Researcher: The target is a DUF4219 domain-containing protein from Cajanus cajan.

Target sequence: MAGLTNGIPLPKLTKDVNYDNWKLQMKALLGSQDNWDVVENGHEEPVTTEGYTNAQLNALKVVRAKDKATLYLLYRAVDESGFEKIANAKSSKEAWDILEKTKKGDERVKQVRLQTLRGKL

Starting nanobody, numbered sequentially along the chain: QVQLQESGGGSVQAGGSLKLSCAASGRISRVLEMGWFRQAPGQDREFVATIYWDGDTNYADSVKGRFTISRDNAKNTGYLQMNSLKPEDTAVYYCAASGFDRETGAFSPLYWGQGTQVTVSS

Predicted structure:
Amino acid sequence: MAGLTNGIPLPKLTKDVNYDNWKLQMKALLGSQDNWDVVENGHEEPVTTEGYTNAQLNALKVVRAKDKATLYLLYRAVDESGFEKIANAKSSKEAWDILEKTKKGDERVKQVRLQTLRGKL
Amino acid sequence: QVQLQESGGGSVQAGGSLKLSCAASGRISRVLEMGWFRQAPGQDREFVATIYWDGDTNYADSVKGRFTISRDNAKNTGYLQMNSLKPEDTAVYYCAASGFDRETGAFSPLYWGQGTQVTVSS
């Protein structure tokens, strides 16, 4: 199906899932599809393609398609709450970084709350 | 329960136009991707067009320039404007969509409509 689904089982990042485990599984999956490099490193979007050769235009098209496909995989691997946080991301790298920052922030709040409760006992 | 409802099919003469609609309901809370496929008698189901929530589109070469896919996110509805219709466009047109499941909040499997007939006479 062109762009509607690829049928790949994906780990799901919900509020009850350990983010570090999800991250490892998702990174391995993206690596196996040759998609991890656009998440890890991003890609440069040029201000203009004026003066690009046909080879440069084709290379840009390939990386844009890879990034779009990877971003779409990330949307399928989150719940609706996660999608709302990354819906405006312009790249898979941006979406990934948003998820990481959000989930690490959630873990810090949880650890501070646990330390507070332990201090009161 | 029906998750997608197509409408707008019918018969027209070659060169005419039709506009198909696909409304998502039931378990789909937010459609992320919606598309149209078609199947003529004795043929495999063929991709026609898709549209993403952000408005990005993709078309089969056979319909590019003649068909326009669009969506109304507030209504969870997609549209296929079909212009300059040809007899070879005669088929049952199926809407397909995926998005978030209303009950689980997770990304849903692909849902299909029941299809709407489009017939283009010479």

Modeller: Every structure and binding effect described here is computed rather than measured.

Researcher: The binder's F107, in CDR3, rests against target R76. Imagine a design that differs from the start only by F107G. How would its affinity compare?

Modeller: Predicted affinity is roughly unchanged, so the start remains the reference. Glycine makes no lasting target contact. Binder L32 picks up target Y75, while binder L110 loses target L4. The ring at 107 appears to be dispensable.

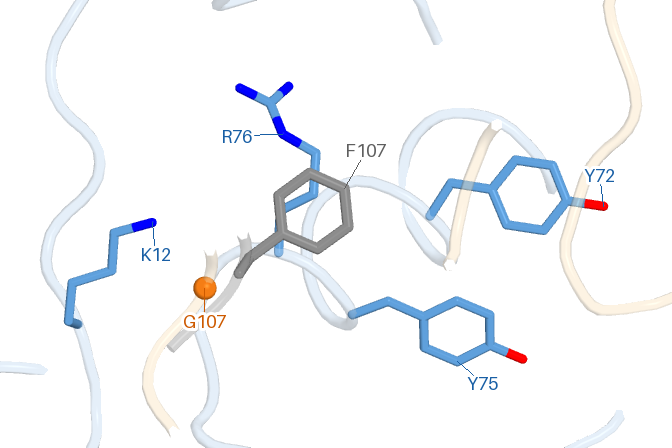
F107G near target K12, Y72, Y75 and R76, with the old side chain gray, the new one orange and target residues blue. Dashes in these pictures mark polar contacts in a single prediction; the discussion ignores those that don't recur across predictions.

Researcher: Binder F100, also in CDR3, lies against target D79, E80 and F83. Would F100V help or hurt?

Modeller: It is predicted to hurt badly, and the reference stands. The design has no reliable docking arrangement, so I can't describe new contacts. A short, branched valine probably cannot cover the surface that the ring spans.

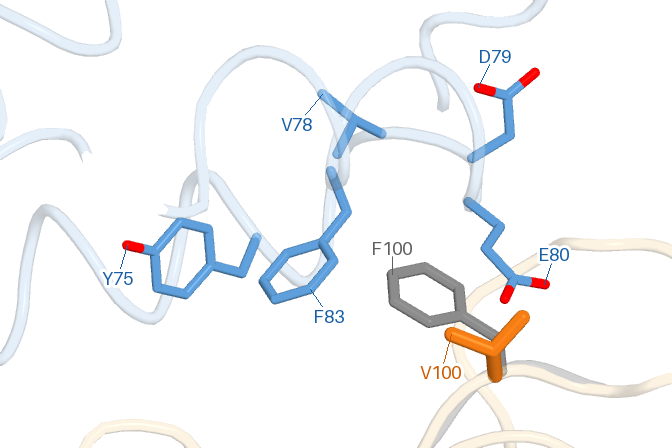
F100V laid onto the earlier design's pose, with target Y75, D79, E80 and F83.

Researcher: In CDR2, binder Y52 touches target Y72. Is binding preserved, improved or reduced following Y52F?

Modeller: Preserved, in the prediction, and the mutation is not carried forward. Phenylalanine still meets target Y72 and also reaches Y75, as does binder L32. That suggests the hydroxyl contributes little and the ring is sufficient.

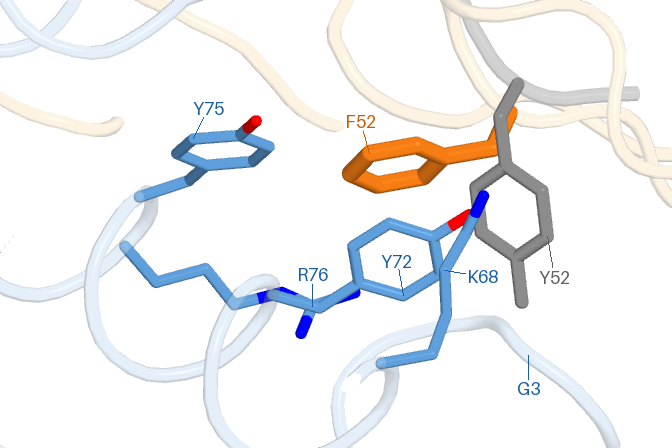
Y52F with target K68, Y72 and Y75.

Researcher: Back to binder F100 and its contacts with target D79, E80 and F83. Does F100L strengthen the hold?

Modeller: No, predicted binding gets much weaker, and the reference stays. Again the binder finds no convincing placement. Leucine is hydrophobic and larger than valine, yet fares poorly too, so this spot probably needs the size and flat face of an aromatic ring.

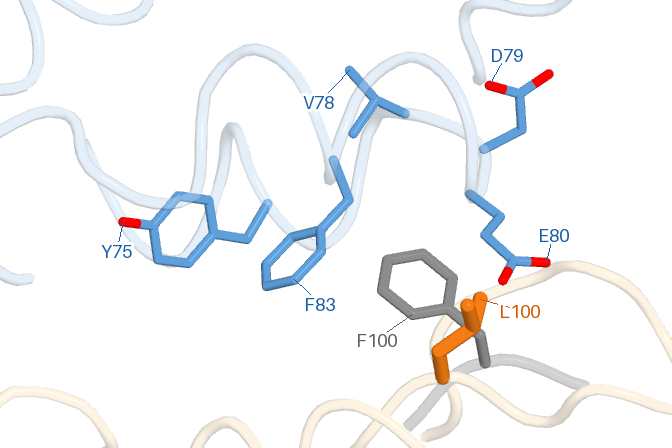
F100L with target Y75, D79, E80 and F83.

Researcher: Rate Y52R together with F100G. These replace the binder's ring beside target Y72 and its ring beside target D79, E80 and F83.

Modeller: Very harmful, by the prediction, so neither is kept. There is no dependable model of the complex. Given the other results at 100, losing that ring could explain everything, which leaves arginine at 52 unjudged.

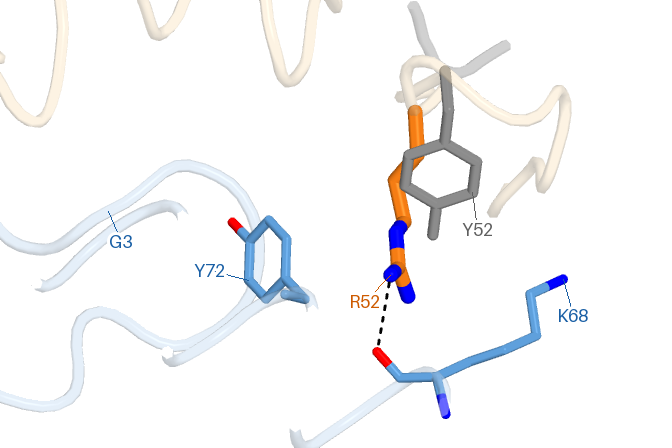
Y52R with target G3, K68 and Y72.

Researcher: In CDR1, binder S29 hydrogen-bonds to target E80, and binder E33 contacts target L4. Tell me whether S29Q with E33W affects binding.

Modeller: It seems to: predicted binding weakens sharply, and the reference is unchanged. This design also lacks a trustworthy bound position. Glutamine may be too long to keep serine's hydrogen bond, or tryptophan may crowd the target near L4, but the pair doesn't separate those possibilities.

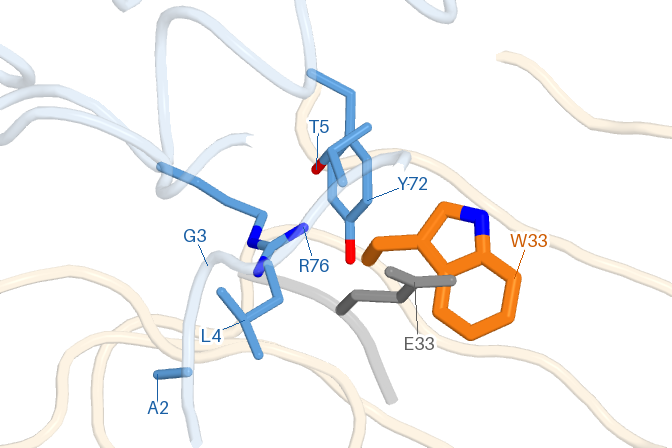
E33W with target L4, T5, Y72 and R76.

Researcher: Binder L110, in CDR3, sits against M1 and L4 at the target's N-terminus. How would a version with only L110D compare?

Modeller: It has higher predicted affinity and becomes the reference. The aspartate touches target G3 and L4, and hydrogen-bonds to the backbone of L4 and T5 and to the T5 side chain. Binder F37, in the framework, gains target A2 and G3, and binder A96 gains target L4.

An extended loop exposes backbone NH groups, which a carboxylate can pair with and leucine cannot. Those bonds probably hold the target's N-terminus against the binder.

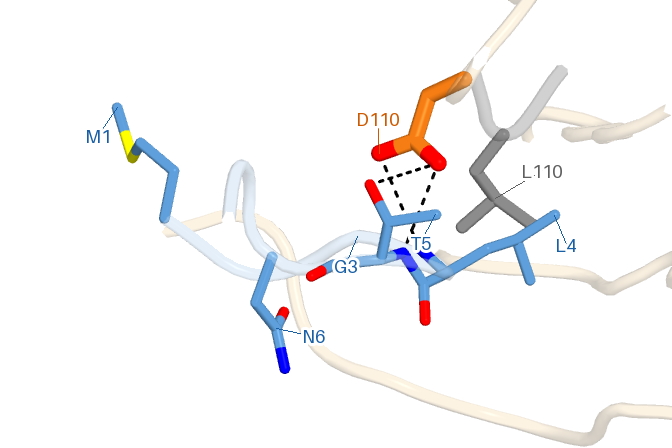
L110D with target M1, G3, L4, T5 and N6.

Researcher: In this reference, binder A106 just grazes target D79, and binder F107 contacts target T5 and R76. Would A106L with F107P help or hurt?

Modeller: The pair is predicted to help, and both mutations join the reference. Leucine only brushes target T14 and D79, while proline nestles against target K12, R76 and V78. Proline restricts the backbone, so it may steady CDR3 in a shape that fits. It has the closer contacts, but neither mutation appears alone, so I can't divide the credit.

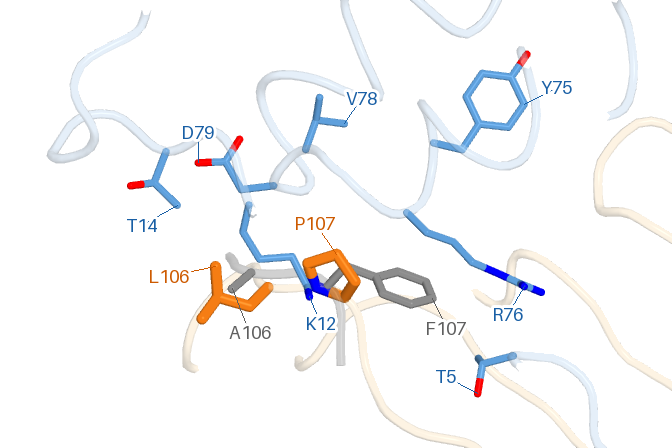
F107P and A106L with target T5, K12, T14, R76, V78 and D79.

Researcher: Binder E33 now touches target L4 and forms a salt bridge with target R76. Binder D54, in CDR2, has a salt bridge with target K68 and a hydrogen bond to target Y72. Is binding preserved, improved or reduced following E33A with D54E?

Modeller: It is predicted to be preserved, and the reference stays as it is. Alanine contacts target Y72, glutamate only skims target K68 and Y75, and binder D56 loses its hydrogen bond to target Y72. Two salt bridges disappear at little apparent cost. Perhaps they are worth little in competition with water, though the two mutations could also offset each other.

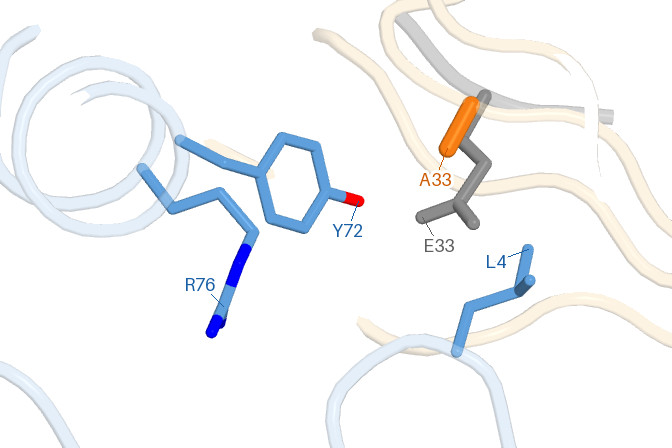
E33A with target L4, Y72 and R76.

Researcher: Binder T50, in CDR2, makes marginal contact with target L4, and binder D54 has those bonds to target K68 and Y72. Does T50N with D54Q strengthen the hold?

Modeller: Yes, it strengthens predicted binding, and this design is the new reference. Asparagine remains marginal at target L4. Glutamine lies against target Y72 and hydrogen-bonds to K68, Y75 and the backbone of A87 and A89. Binder D56 gains a salt bridge with target K68 and contact with Y72, while binder E33 loses its bridge to target R76 and binder W53 loses target A87.

Glutamine has glutamate's reach, but its amide can donate hydrogen bonds as well as accept them, which suits backbone carbonyls. That is a plausible source of the gain, although T50N may contribute.

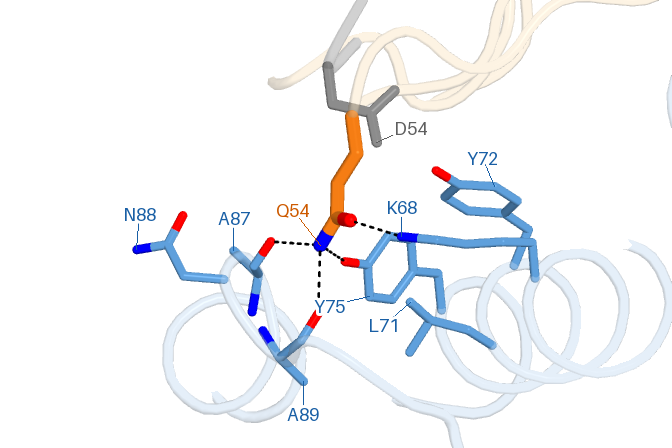
D54Q with target K68, Y72, Y75, A87 and A89.

Researcher: Binder D56, in CDR2, lies against target K68 and Y72, with a salt bridge to the first and a hydrogen bond to the second. Rate D56E.

Modeller: Harmful, most likely, going by the prediction, so aspartate stays. Glutamate keeps the bridge to target K68 but loses Y72. Binder Q54 also loses its contact with target Y72, and binder W53 loses target Y75. The charge is the same, so the extra carbon probably spoils a geometry that serves both partners at once.

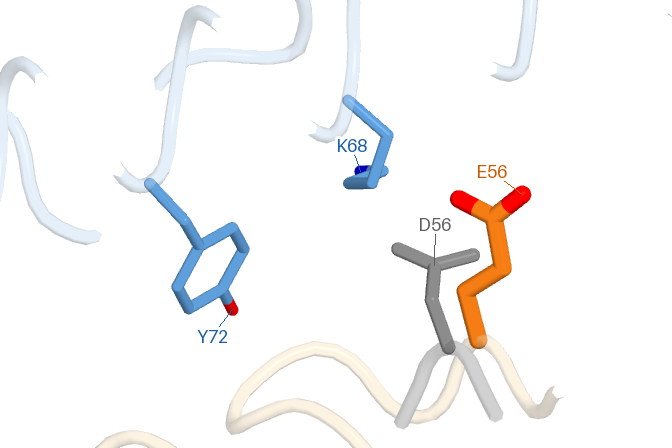
D56E with target K68 and Y72.

Researcher: Binder S29 hydrogen-bonds to target E80, and binder A96, at the base of CDR3, touches target L4. Tell me whether S29I with A96M affects binding.

Modeller: It seems to: modelled binding is far weaker, and both are dropped. Isoleucine cannot make the hydrogen bond and hardly reaches target E80, while methionine has no stable target contact. Binder E33 regains its bridge to target R76 but loses L4, and binder F37 loses target G3 and L4. Methionine may take up room that the target's N-terminus needs, but the missing hydrogen bond could matter too.

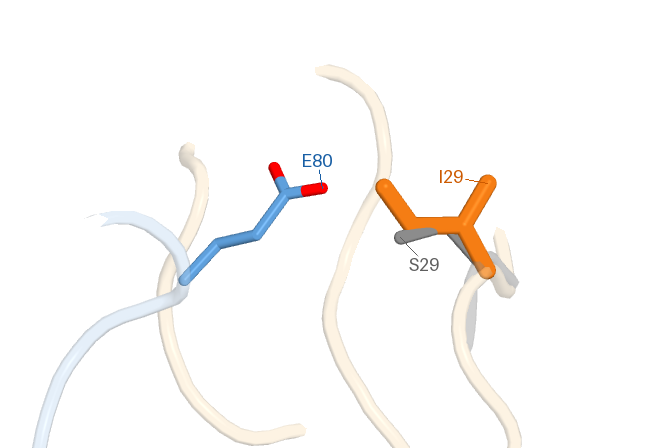
S29I with target E80.

Researcher: Binder Y52 still rests on target Y72. Imagine the reference with only Y52T. How would its affinity compare?

Modeller: Predicted affinity is lower, so tyrosine stays. Threonine makes no consistent target contact. Binder E33 now touches target Y72, but binder W53 loses target Y75, and binder Q54 loses both its Y72 contact and its hydrogen bond to target K68. Since phenylalanine is tolerated in the starting design, the ring probably matters, both for meeting Y72 and for supporting its CDR2 neighbours.

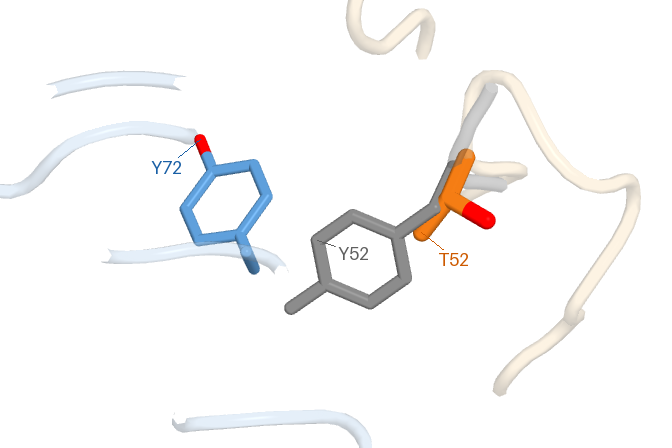
Y52T with target Y72.

Researcher: Binder G55, in CDR2, is only just in touch with target Y72, while binder D110 hydrogen-bonds to target L4 and T5. Would G55I with D110Y help or hurt?

Modeller: The prediction is that it hurts a great deal, and the reference holds. The binder shifts on the target. Isoleucine meets target K68, and tyrosine hydrogen-bonds to target Y72 instead of the N-terminus. Binder W53 and S98 gain hydrogen bonds to the target's A87 backbone and R76, respectively, but binder E33 and F37 lose target L4, and F37 also loses G3.

Losing the aspartate's anchoring fits the earlier result at 110. Isoleucine may also strain a turn that suits glycine, so the blame may be shared.

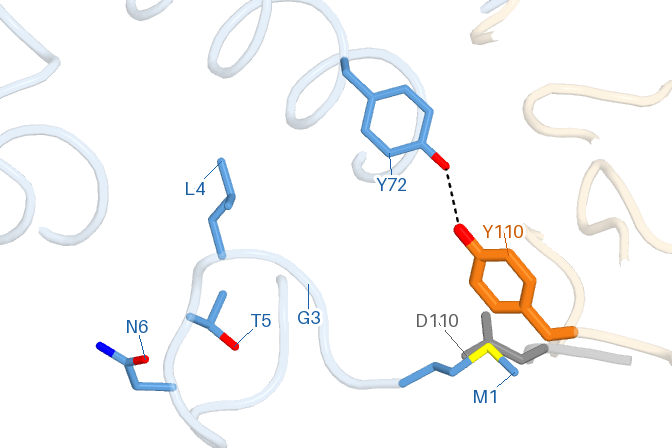
D110Y with target G3, L4, T5 and Y72.

Researcher: Binder L32, in CDR1, sits against target Y75 and F83, and binder D56 engages target K68 and Y72. Is binding preserved, improved or reduced following L32R with D56K?

Modeller: Greatly reduced, as predicted, and neither is kept. Arginine still contacts target Y75 and F83 but brings its positive charge close to target R76. Lysine gives up the bridge to target K68 and scarcely touches Y72. Binder W53 loses target Y75, and binder Q54 loses its K68 bond and Y72 contact, though binder L106 gains target T14. Both mutations add positive charge near basic target residues, so repulsion is a likely cause, with each one's share unknown.

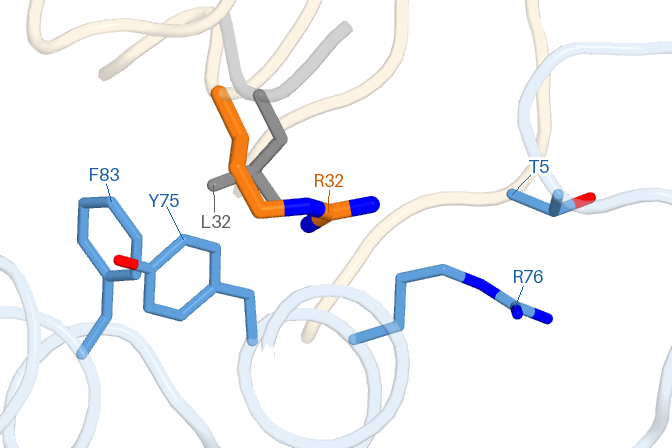
L32R with target Y75, R76 and F83.

Researcher: Which design is best overall?

Modeller: The one carrying T50N, D54Q, A106L, F107P and L110D. It is predicted to bind far better than the start, with a confidently modelled interface.

Final sequence: QVQLQESGGGSVQAGGSLKLSCAASGRISRVLEMGWFRQAPGQDREFVANIYWQGDTNYADSVKGRFTISRDNAKNTGYLQMNSLKPEDTAVYYCAASGFDRETGLPSPDYWGQGTQVTVSS

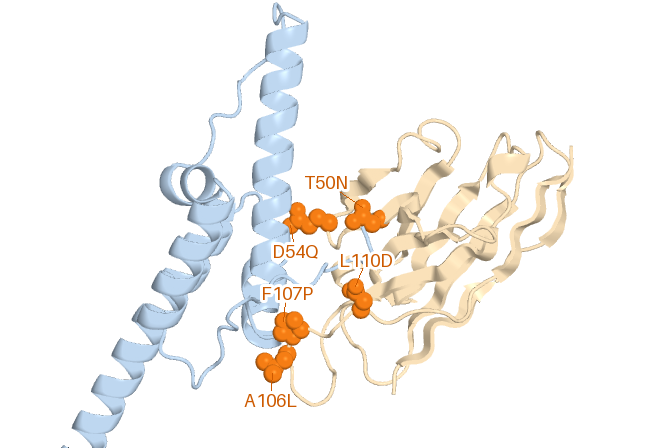
The final complex, with the target pale blue, the binder pale orange and the side chains that differ from the start as orange spheres.

Researcher: What does this target want from a binder?

Modeller: The predictions favor aromatic rings at two binder positions: phenylalanine at 100, against target D79, E80 and F83, and tyrosine or phenylalanine at 52, against target Y72. Binder L32 and W53 add hydrophobic contact with target Y75 and F83, while binder S29 and R30 pair with target E80 and E84, respectively.

They also favor polar groups with the right reach: aspartate at 110 for the backbone of target L4 and T5, and aspartate at 56 for target K68 and Y72. Glutamine at 54 and proline at 107 look useful, though each is favored only alongside a second mutation.

Avoid smaller aliphatic residues at 100, threonine at 52 and a longer acid at 56. On the weaker evidence of paired mutations, also avoid losing serine at 29, adding bulk around the target's N-terminus at 33, 96 or 110, and placing positive charge near target K68 and R76.